# A nanobody interface on a Bradyrhizobium DUF6894 protein

The nanobody covers one face of a helix, the neighbouring strands and an acidic loop on its target, a DUF6894 domain-containing protein from Bradyrhizobium. This surface mixes carboxylates with hydrophobic side chains. All structures and outcomes described here are model predictions, not experimental measurements.

Target sequence: MGRYFFDVIADGELTTDEEGMILPDMASVRREVSLSLADLARDTVRREGCPRLAISVRNEDGPICEAVFQWGLETKH

Starting nanobody sequence: QVQLVESGGGLVQVGGSLRLSCVVSGSVSFYRSMGWYRQAPGKRREMVADITRAGVTNYAGSVKGRFTISRDNAKKTSYLQMNNVKPEDTGVYYCRLLSFSSYWGQGTQVTVSS

A model of the two together, with the target as the first chain:
């Protein structure tokens, strides 16, 4: 059991997680960040604008991992 | 504008069951945890249960084994199933959504009668 913080970086803008989540292990952390990023990506695409999203996960001791979503559309001739 | 609307509160007899619902509306990313808090008269608001996006649950010791939290992410709804209720469960129950910040509902009254 530990408290983990999920900071959001959207197109360079950081939103710090002040509350955090209590999670039992790293498998739960990985599942949580993956599902959260997918939800955010879906919402961001619908609202237009941000081609790059990241969630940086940290605990009290510092950074643990980061999940990144980036997409683009290129028109070819 | 984000709104959280609780429903399902009311009068319930000791040992009975009640199911609370909280529906989230408005433009908010629904990627974080949802929870239920309660406040009895003259007491501080206390956590009852919460559930993360991936389904990890946490319960206050006083309700563990009796209450169950769940969520339906497609409907942006959380549920609190209250079983084997006790008089000390009486209070106003508040839904909470943790997104970029915390959002709170207006509360629904639960009264346990003996």

Residues are numbered sequentially along each chain, without an antibody numbering scheme. Mutations are always in the binder, and each mutant is built from and compared with the template, the best design so far.

## CDR contacts across the helix and strands

Mutant 1 combines Arg53→Leu, Val56→Ile and Phe100→Val. Arg53 lies against target Leu35 and forms a salt bridge with Asp39, Val56 touches target Leu23, and Phe100 covers target Val8 and Thr15. Predicted binding is far weaker than the template's. No reliable pose emerges, so lost charge pairing and reduced strand coverage are only possible causes.

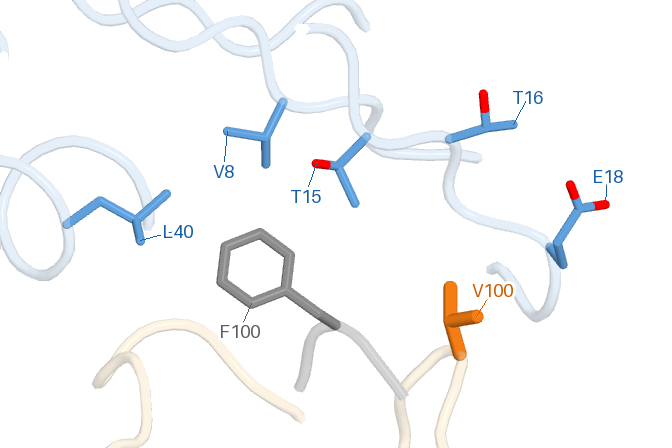
Phe100→Val is overlaid on the template pose, with the old side chain gray, the new one orange, and target residues including Val8 and Thr15 blue. These views use one predicted model apiece and draw its polar contacts as dashes; only those that persist from model to model count as bonds in the text.

Mutant 2 carries Arg32→Phe, Ala54→Thr and Ser102→Gly. Arg32 pairs with target Asp17 and hydrogen-bonds to the Phe6 backbone, Ala54 meets target Arg31 and Glu32, and Ser102 has no stable partner. The computed binding verdict is strongly unfavorable. The placement is uncertain, but phenylalanine cannot supply arginine's polar contacts, which may contribute.

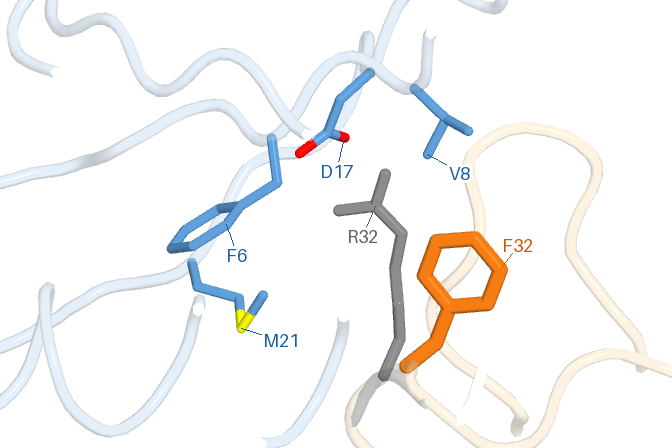
Arg32→Phe is overlaid on the template pose near target Phe6 and Asp17.

Mutant 3 introduces Thr52→His, Arg53→Asn and Asn58→Val. Thr52 touches target Met21 and hydrogen-bonds to Glu32, Arg53 pairs with target Asp39, and Asn58 grazes target Met1 and Ile22. Together they are a major setback for predicted binding. Without a dependable structure, the cause remains open.

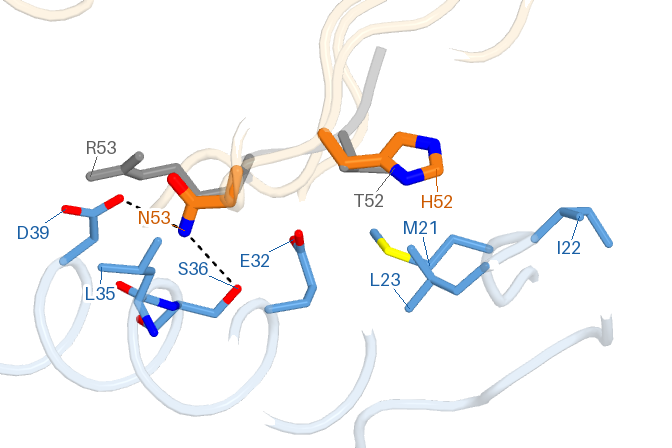
Arg53→Asn and Thr52→His appear with target Met21, Glu32 and Asp39.

Mutant 4 joins Arg53→Phe, beside target Leu35 and Asp39, to Leu98→Lys, where leucine rests against target Glu19. The modelled interaction loses much strength against the template. No clear binding mode is found, and a positive charge near this acidic loop is apparently no guarantee of benefit.

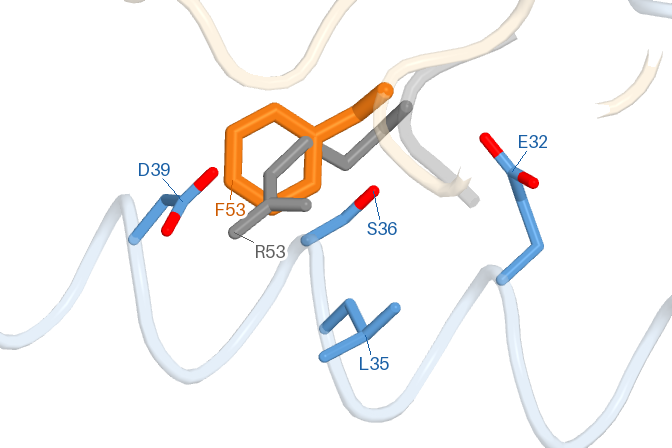
Arg53→Phe is overlaid on the template pose near target Leu35 and Asp39.

Mutant 5 pairs Arg53→Phe with Val56→Asn, replacing the valine on target Leu23. Introducing them sharply decreases predicted affinity. The pose is unresolved; a polar amide may suit the target leucine poorly, but neither mutation is tested alone.

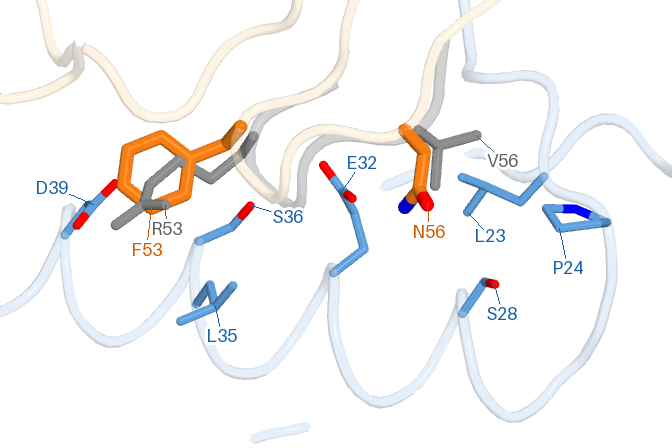
Arg53→Phe and Val56→Asn are overlaid on the template pose near target Leu23, Leu35 and Asp39.

## CDR1 and CDR2 along the helix

Mutant 6 carries Phe30→Tyr, Tyr31→Val and Arg32→Lys. Phe30 only brushes target Asp39 and Asp43, Tyr31 sits against target Val8, Ser36 and Leu40, and Arg32 engages target Phe6 and Asp17. Predicted binding is stronger, and this mutant becomes the template.

Tyr30 takes over the patch vacated at position 31, where valine makes no lasting contact. Lys32 keeps the salt bridge but not the contacts with target Phe6, and Leu98 leaves target Glu19. The aromatic ring may fit better from position 30, although the three effects are not separable.

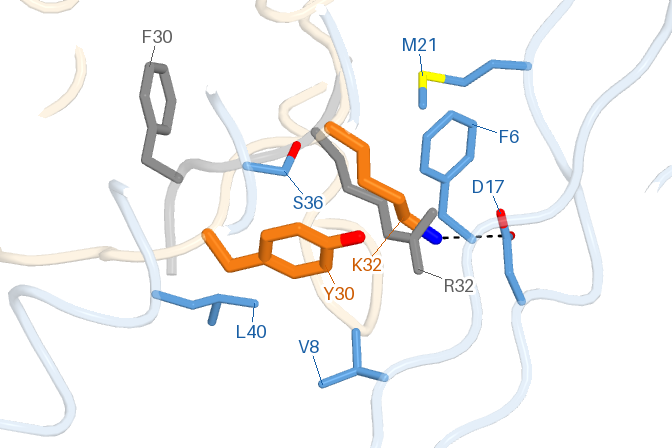
Arg32→Lys and Phe30→Tyr appear with target Val8, Asp17, Ser36 and Leu40.

Mutant 7 combines Lys32→Arg and Arg53→Phe, replacing the salt-bridge partners of target Asp17 and Asp39, respectively. The computed binding verdict is favorable, and both mutations carry forward.

Arg32 retains the bridge and reaches target Met21. Phe53 lies on target Leu35 and Asp39, with a backbone hydrogen bond to Glu32, while Tyr30 trades target Ser36 for Ile55. Aromatic packing may offset the lost charge pair. Because Phe53 also occurs in mutants 4 and 5, the outcome seems to depend on the residues accompanying it.

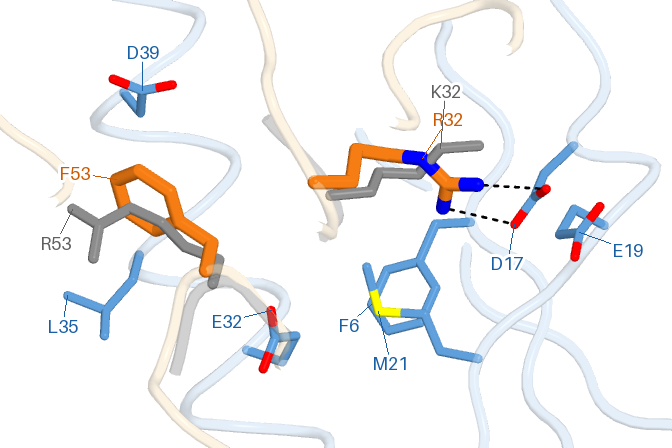
Arg53→Phe and Lys32→Arg appear with target Asp17, Met21, Leu35 and Asp39.

Mutant 8 introduces Tyr30→His and Ala54→Ser. Tyr30 touches target Val8, Leu40 and Ile55, while Ala54 meets target Glu32 through packing and a backbone hydrogen bond. The pair is an improvement for predicted binding and enters the template.

His30 hydrogen-bonds to target Ser36 and Asp39 while still touching Leu40. Ser54 adds a side-chain hydrogen bond to target Glu32. Arg32 regains the target Phe6 backbone but leaves Met21, and Ser29 loosens from target Asp43. The added polar bonds plausibly explain the gain, though neither mutation can be credited alone.

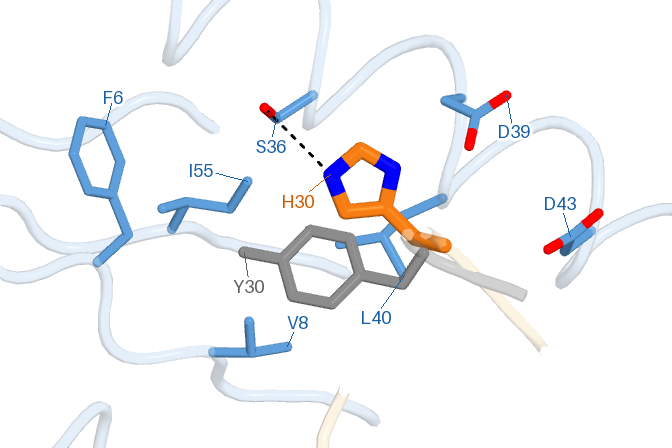
Tyr30→His appears with target Ser36, Asp39 and Leu40.

## The acidic residues of the helix and loop

Mutant 9 carries Thr52→Arg and Arg96→Lys. Thr52 hydrogen-bonds to target Glu32, and Arg96 forms a salt bridge with target Glu19. The modelled interaction loses considerable strength. Lys96 keeps the bridge, while Arg52 lies against target Met21 and Glu32 and bonds to the Ile22 backbone. Losing threonine's hydrogen bond may matter, but the contacts do not readily explain so large a drop.

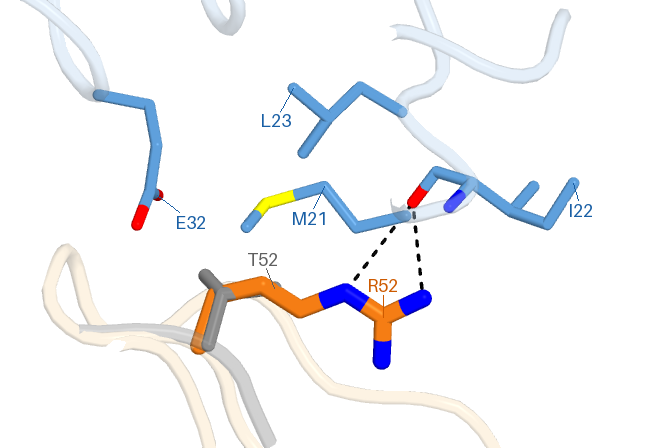
Thr52→Arg appears with target Met21, Ile22 and Glu32.

In mutant 10, His30→Gln replaces the hydrogen-bond partner of target Ser36 and Asp39, and Ser54→Asp replaces a partner of target Glu32. Introducing them greatly decreases predicted affinity. No trustworthy pose results, and repulsion between Asp54 and the target glutamate is one plausible cause.

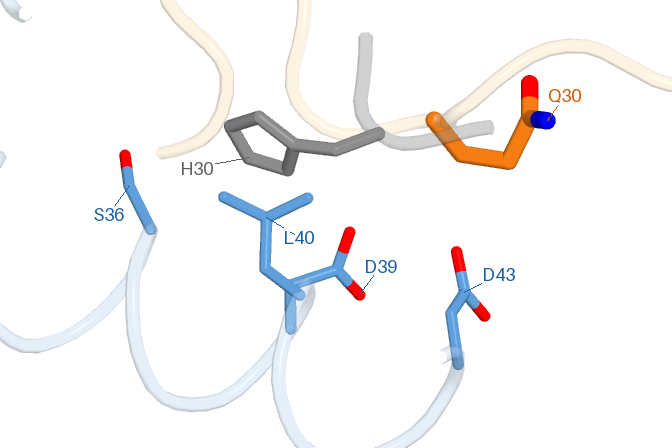
His30→Gln is overlaid on the template pose near target Ser36 and Asp39.

Mutant 11 combines Ser29→Arg, Arg32→Val and Arg96→Lys. Ser29 grazes target Asp43, and the two template arginines pair with target Asp17 and Glu19. Predicted binding is much weaker than the template's. The nanobody docks differently, with Val32 just reaching target Leu40 and neither Arg29 nor Lys96 holding a partner. Loss of both salt bridges probably contributes.

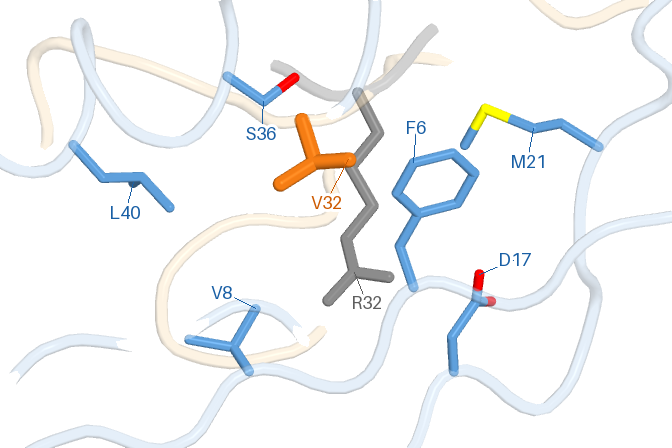
Arg32→Val appears with target Phe6, Asp17 and Leu40.

Mutant 12 introduces Thr52→Phe, Arg96→Asn and Phe100→Tyr. Thr52 contacts target Met21 and Glu32, Arg96 pairs with target Glu19, and Phe100 covers target Val8, Thr15 and Leu40. The computed binding verdict is highly unfavorable. The geometry is uncertain, but crowding at position 52 and lost charge at 96 are candidate causes.

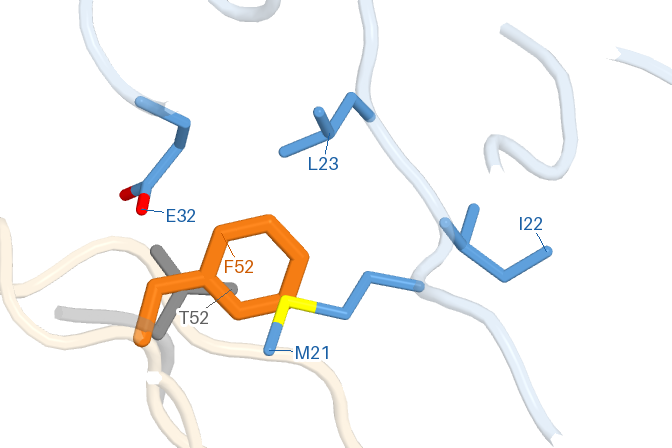
Thr52→Phe appears with target Met21 and Glu32.

Mutant 13 carries His30→Gly, Arg32→Leu and Phe53→Arg. His30 and Phe53 both contact target Asp39 on the helix, while Arg32 holds target Phe6 and Asp17. The set is a large setback for predicted binding.

In a shifted pose, the Gly30 backbone bonds to target Asp43, Leu32 moves onto target Ser36 and Leu40, and Arg53 and Arg96 pair with target Asp39 and Asp17, respectively. Binder Ser54, Leu98 and Phe100 each lose packing, and the new salt bridges apparently cannot compensate.

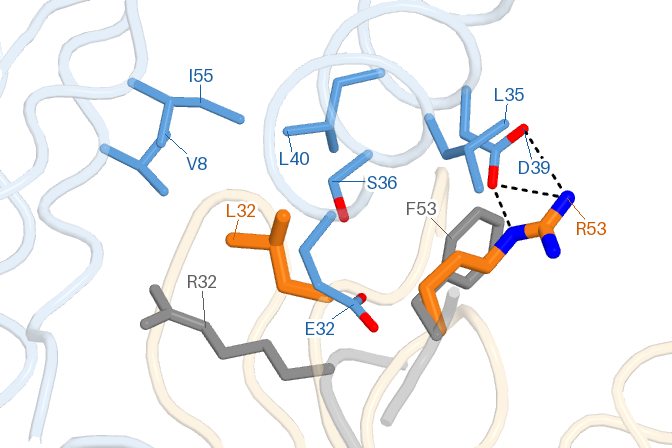
Arg32→Leu and Phe53→Arg appear with target Leu35, Ser36, Asp39 and Leu40.

## CDR2 and the strand beside the helix

Mutant 14 pairs Thr52→Tyr with Ser54→Tyr, replacing both hydroxyl side chains that bond to target Glu32. The modelled interaction loses much of its strength. No settled pose emerges; tyrosine is probably too long to place its hydroxyl where the smaller residues do.

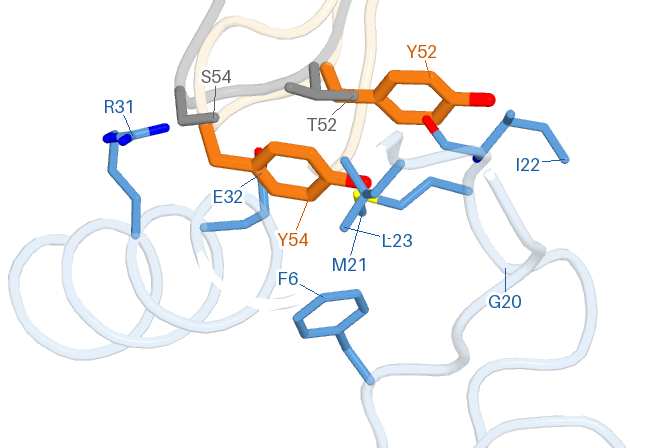
Ser54→Tyr and Thr52→Tyr are overlaid on the template pose near target Met21, Arg31 and Glu32.

Mutant 15 combines His30→Ile, Arg32→Ala and Val56→Asp, at positions contacting target Asp39, Asp17 and Leu23, respectively. Introducing them steeply decreases predicted affinity. The complex is poorly defined, but removing polar partners and setting a charge against leucine could both be costly.

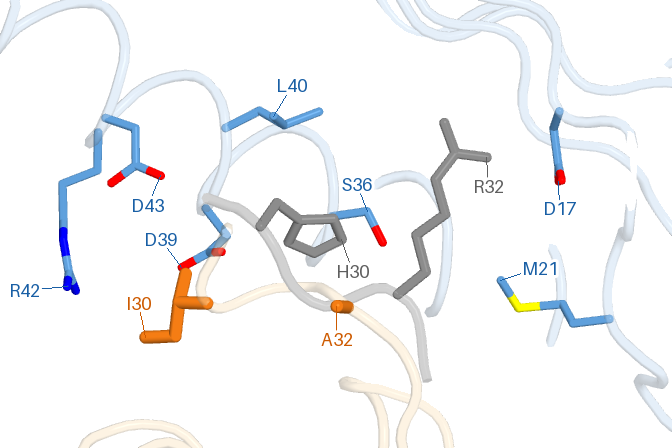
His30→Ile and Arg32→Ala are overlaid on the template pose near target Asp17, Ser36 and Asp39.

Mutant 16 carries Ser54→Val and Phe100→Met. Ser54 bonds to target Glu32, and Phe100 lies on target Val8, Thr15 and Leu40. Predicted binding is far weaker than the template's. With no reliable pose, the missing hydroxyl and aromatic ring are tentative explanations.

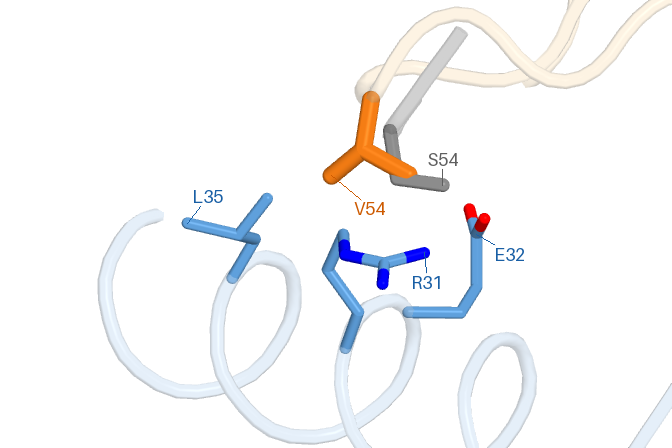
Ser54→Val is overlaid on the template pose near target Arg31, Glu32 and Leu35.

Mutant 17 introduces Thr52→Met, Ser54→Asn and Asn58→Leu. Thr52 and Ser54 share target Glu32, while Asn58 rests on target Ile22. The computed binding verdict is strongly unfavorable. The nanobody cannot be placed with confidence, perhaps because the larger side chains disrupt bonding around the glutamate.

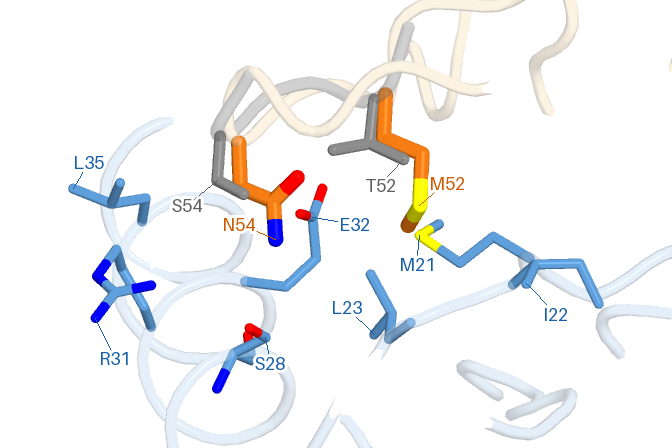
Ser54→Asn and Thr52→Met are overlaid on the template pose near target Met21 and Glu32.

Mutant 18 combines Val56→Met, Asn58→Met and Arg96→His, at positions contacting target Leu23, Ile22 and Glu19, respectively. Together they are a major setback for predicted binding. Met56 moves to target Pro24, Met58 stays on target Ile22, and His96 finds no stable partner. Arg32 gains target Met21 but loses its Phe6 hydrogen bond and Asp17 packing. Weaker anchoring at the acidic loop is a likely contributor.

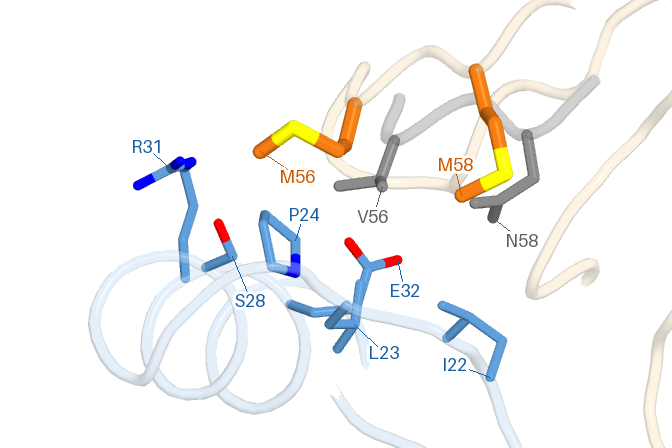
Val56→Met and Asn58→Met appear with target Ile22, Leu23 and Pro24.

## The whole interface

Mutant 8 is the best design overall, with predicted binding far stronger than that of the starting nanobody. Its net mutations are Phe30→His, Tyr31→Val, Arg53→Phe and Ala54→Ser.

Final sequence: QVQLVESGGGLVQVGGSLRLSCVVSGSVSHVRSMGWYRQAPGKRREMVADITFSGVTNYAGSVKGRFTISRDNAKKTSYLQMNNVKPEDTGVYYCRLLSFSSYWGQGTQVTVSS

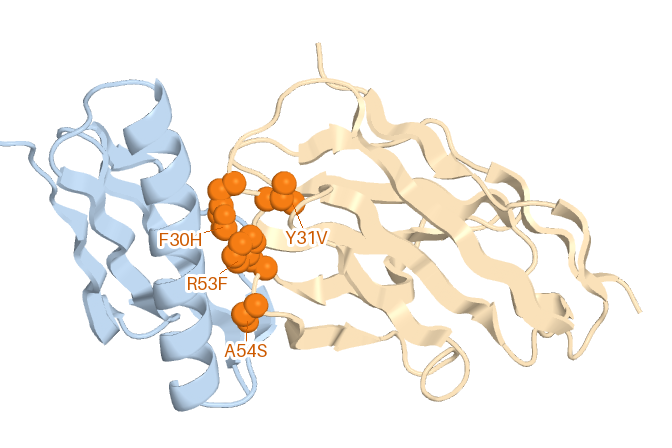
The final complex shows the target in pale blue and the binder in pale orange, with side chains that differ from the start as orange spheres.

The predictions favor a suitable partner for each of several target carboxylates. On the helix, these are histidine at binder position 30 for target Asp39 and nearby Ser36, and small hydroxyl residues at 52 and 54 for target Glu32. At the loop, they are arginines at 32 and 96 for target Asp17 and Glu19, although lysine at 32 also appears in an improved design.

Hydrophobic packing completes the favored interface: Phe53 on target Leu35, Val56 on target Leu23, and Phe100 on target Val8, Thr15 and Leu40. The predictions disfavor larger residues at 52 and 54, acidic residues at 54 and 56, and loss of positive charge at 32 or 96. Because every mutant changes several positions, these preferences remain inferences from combinations.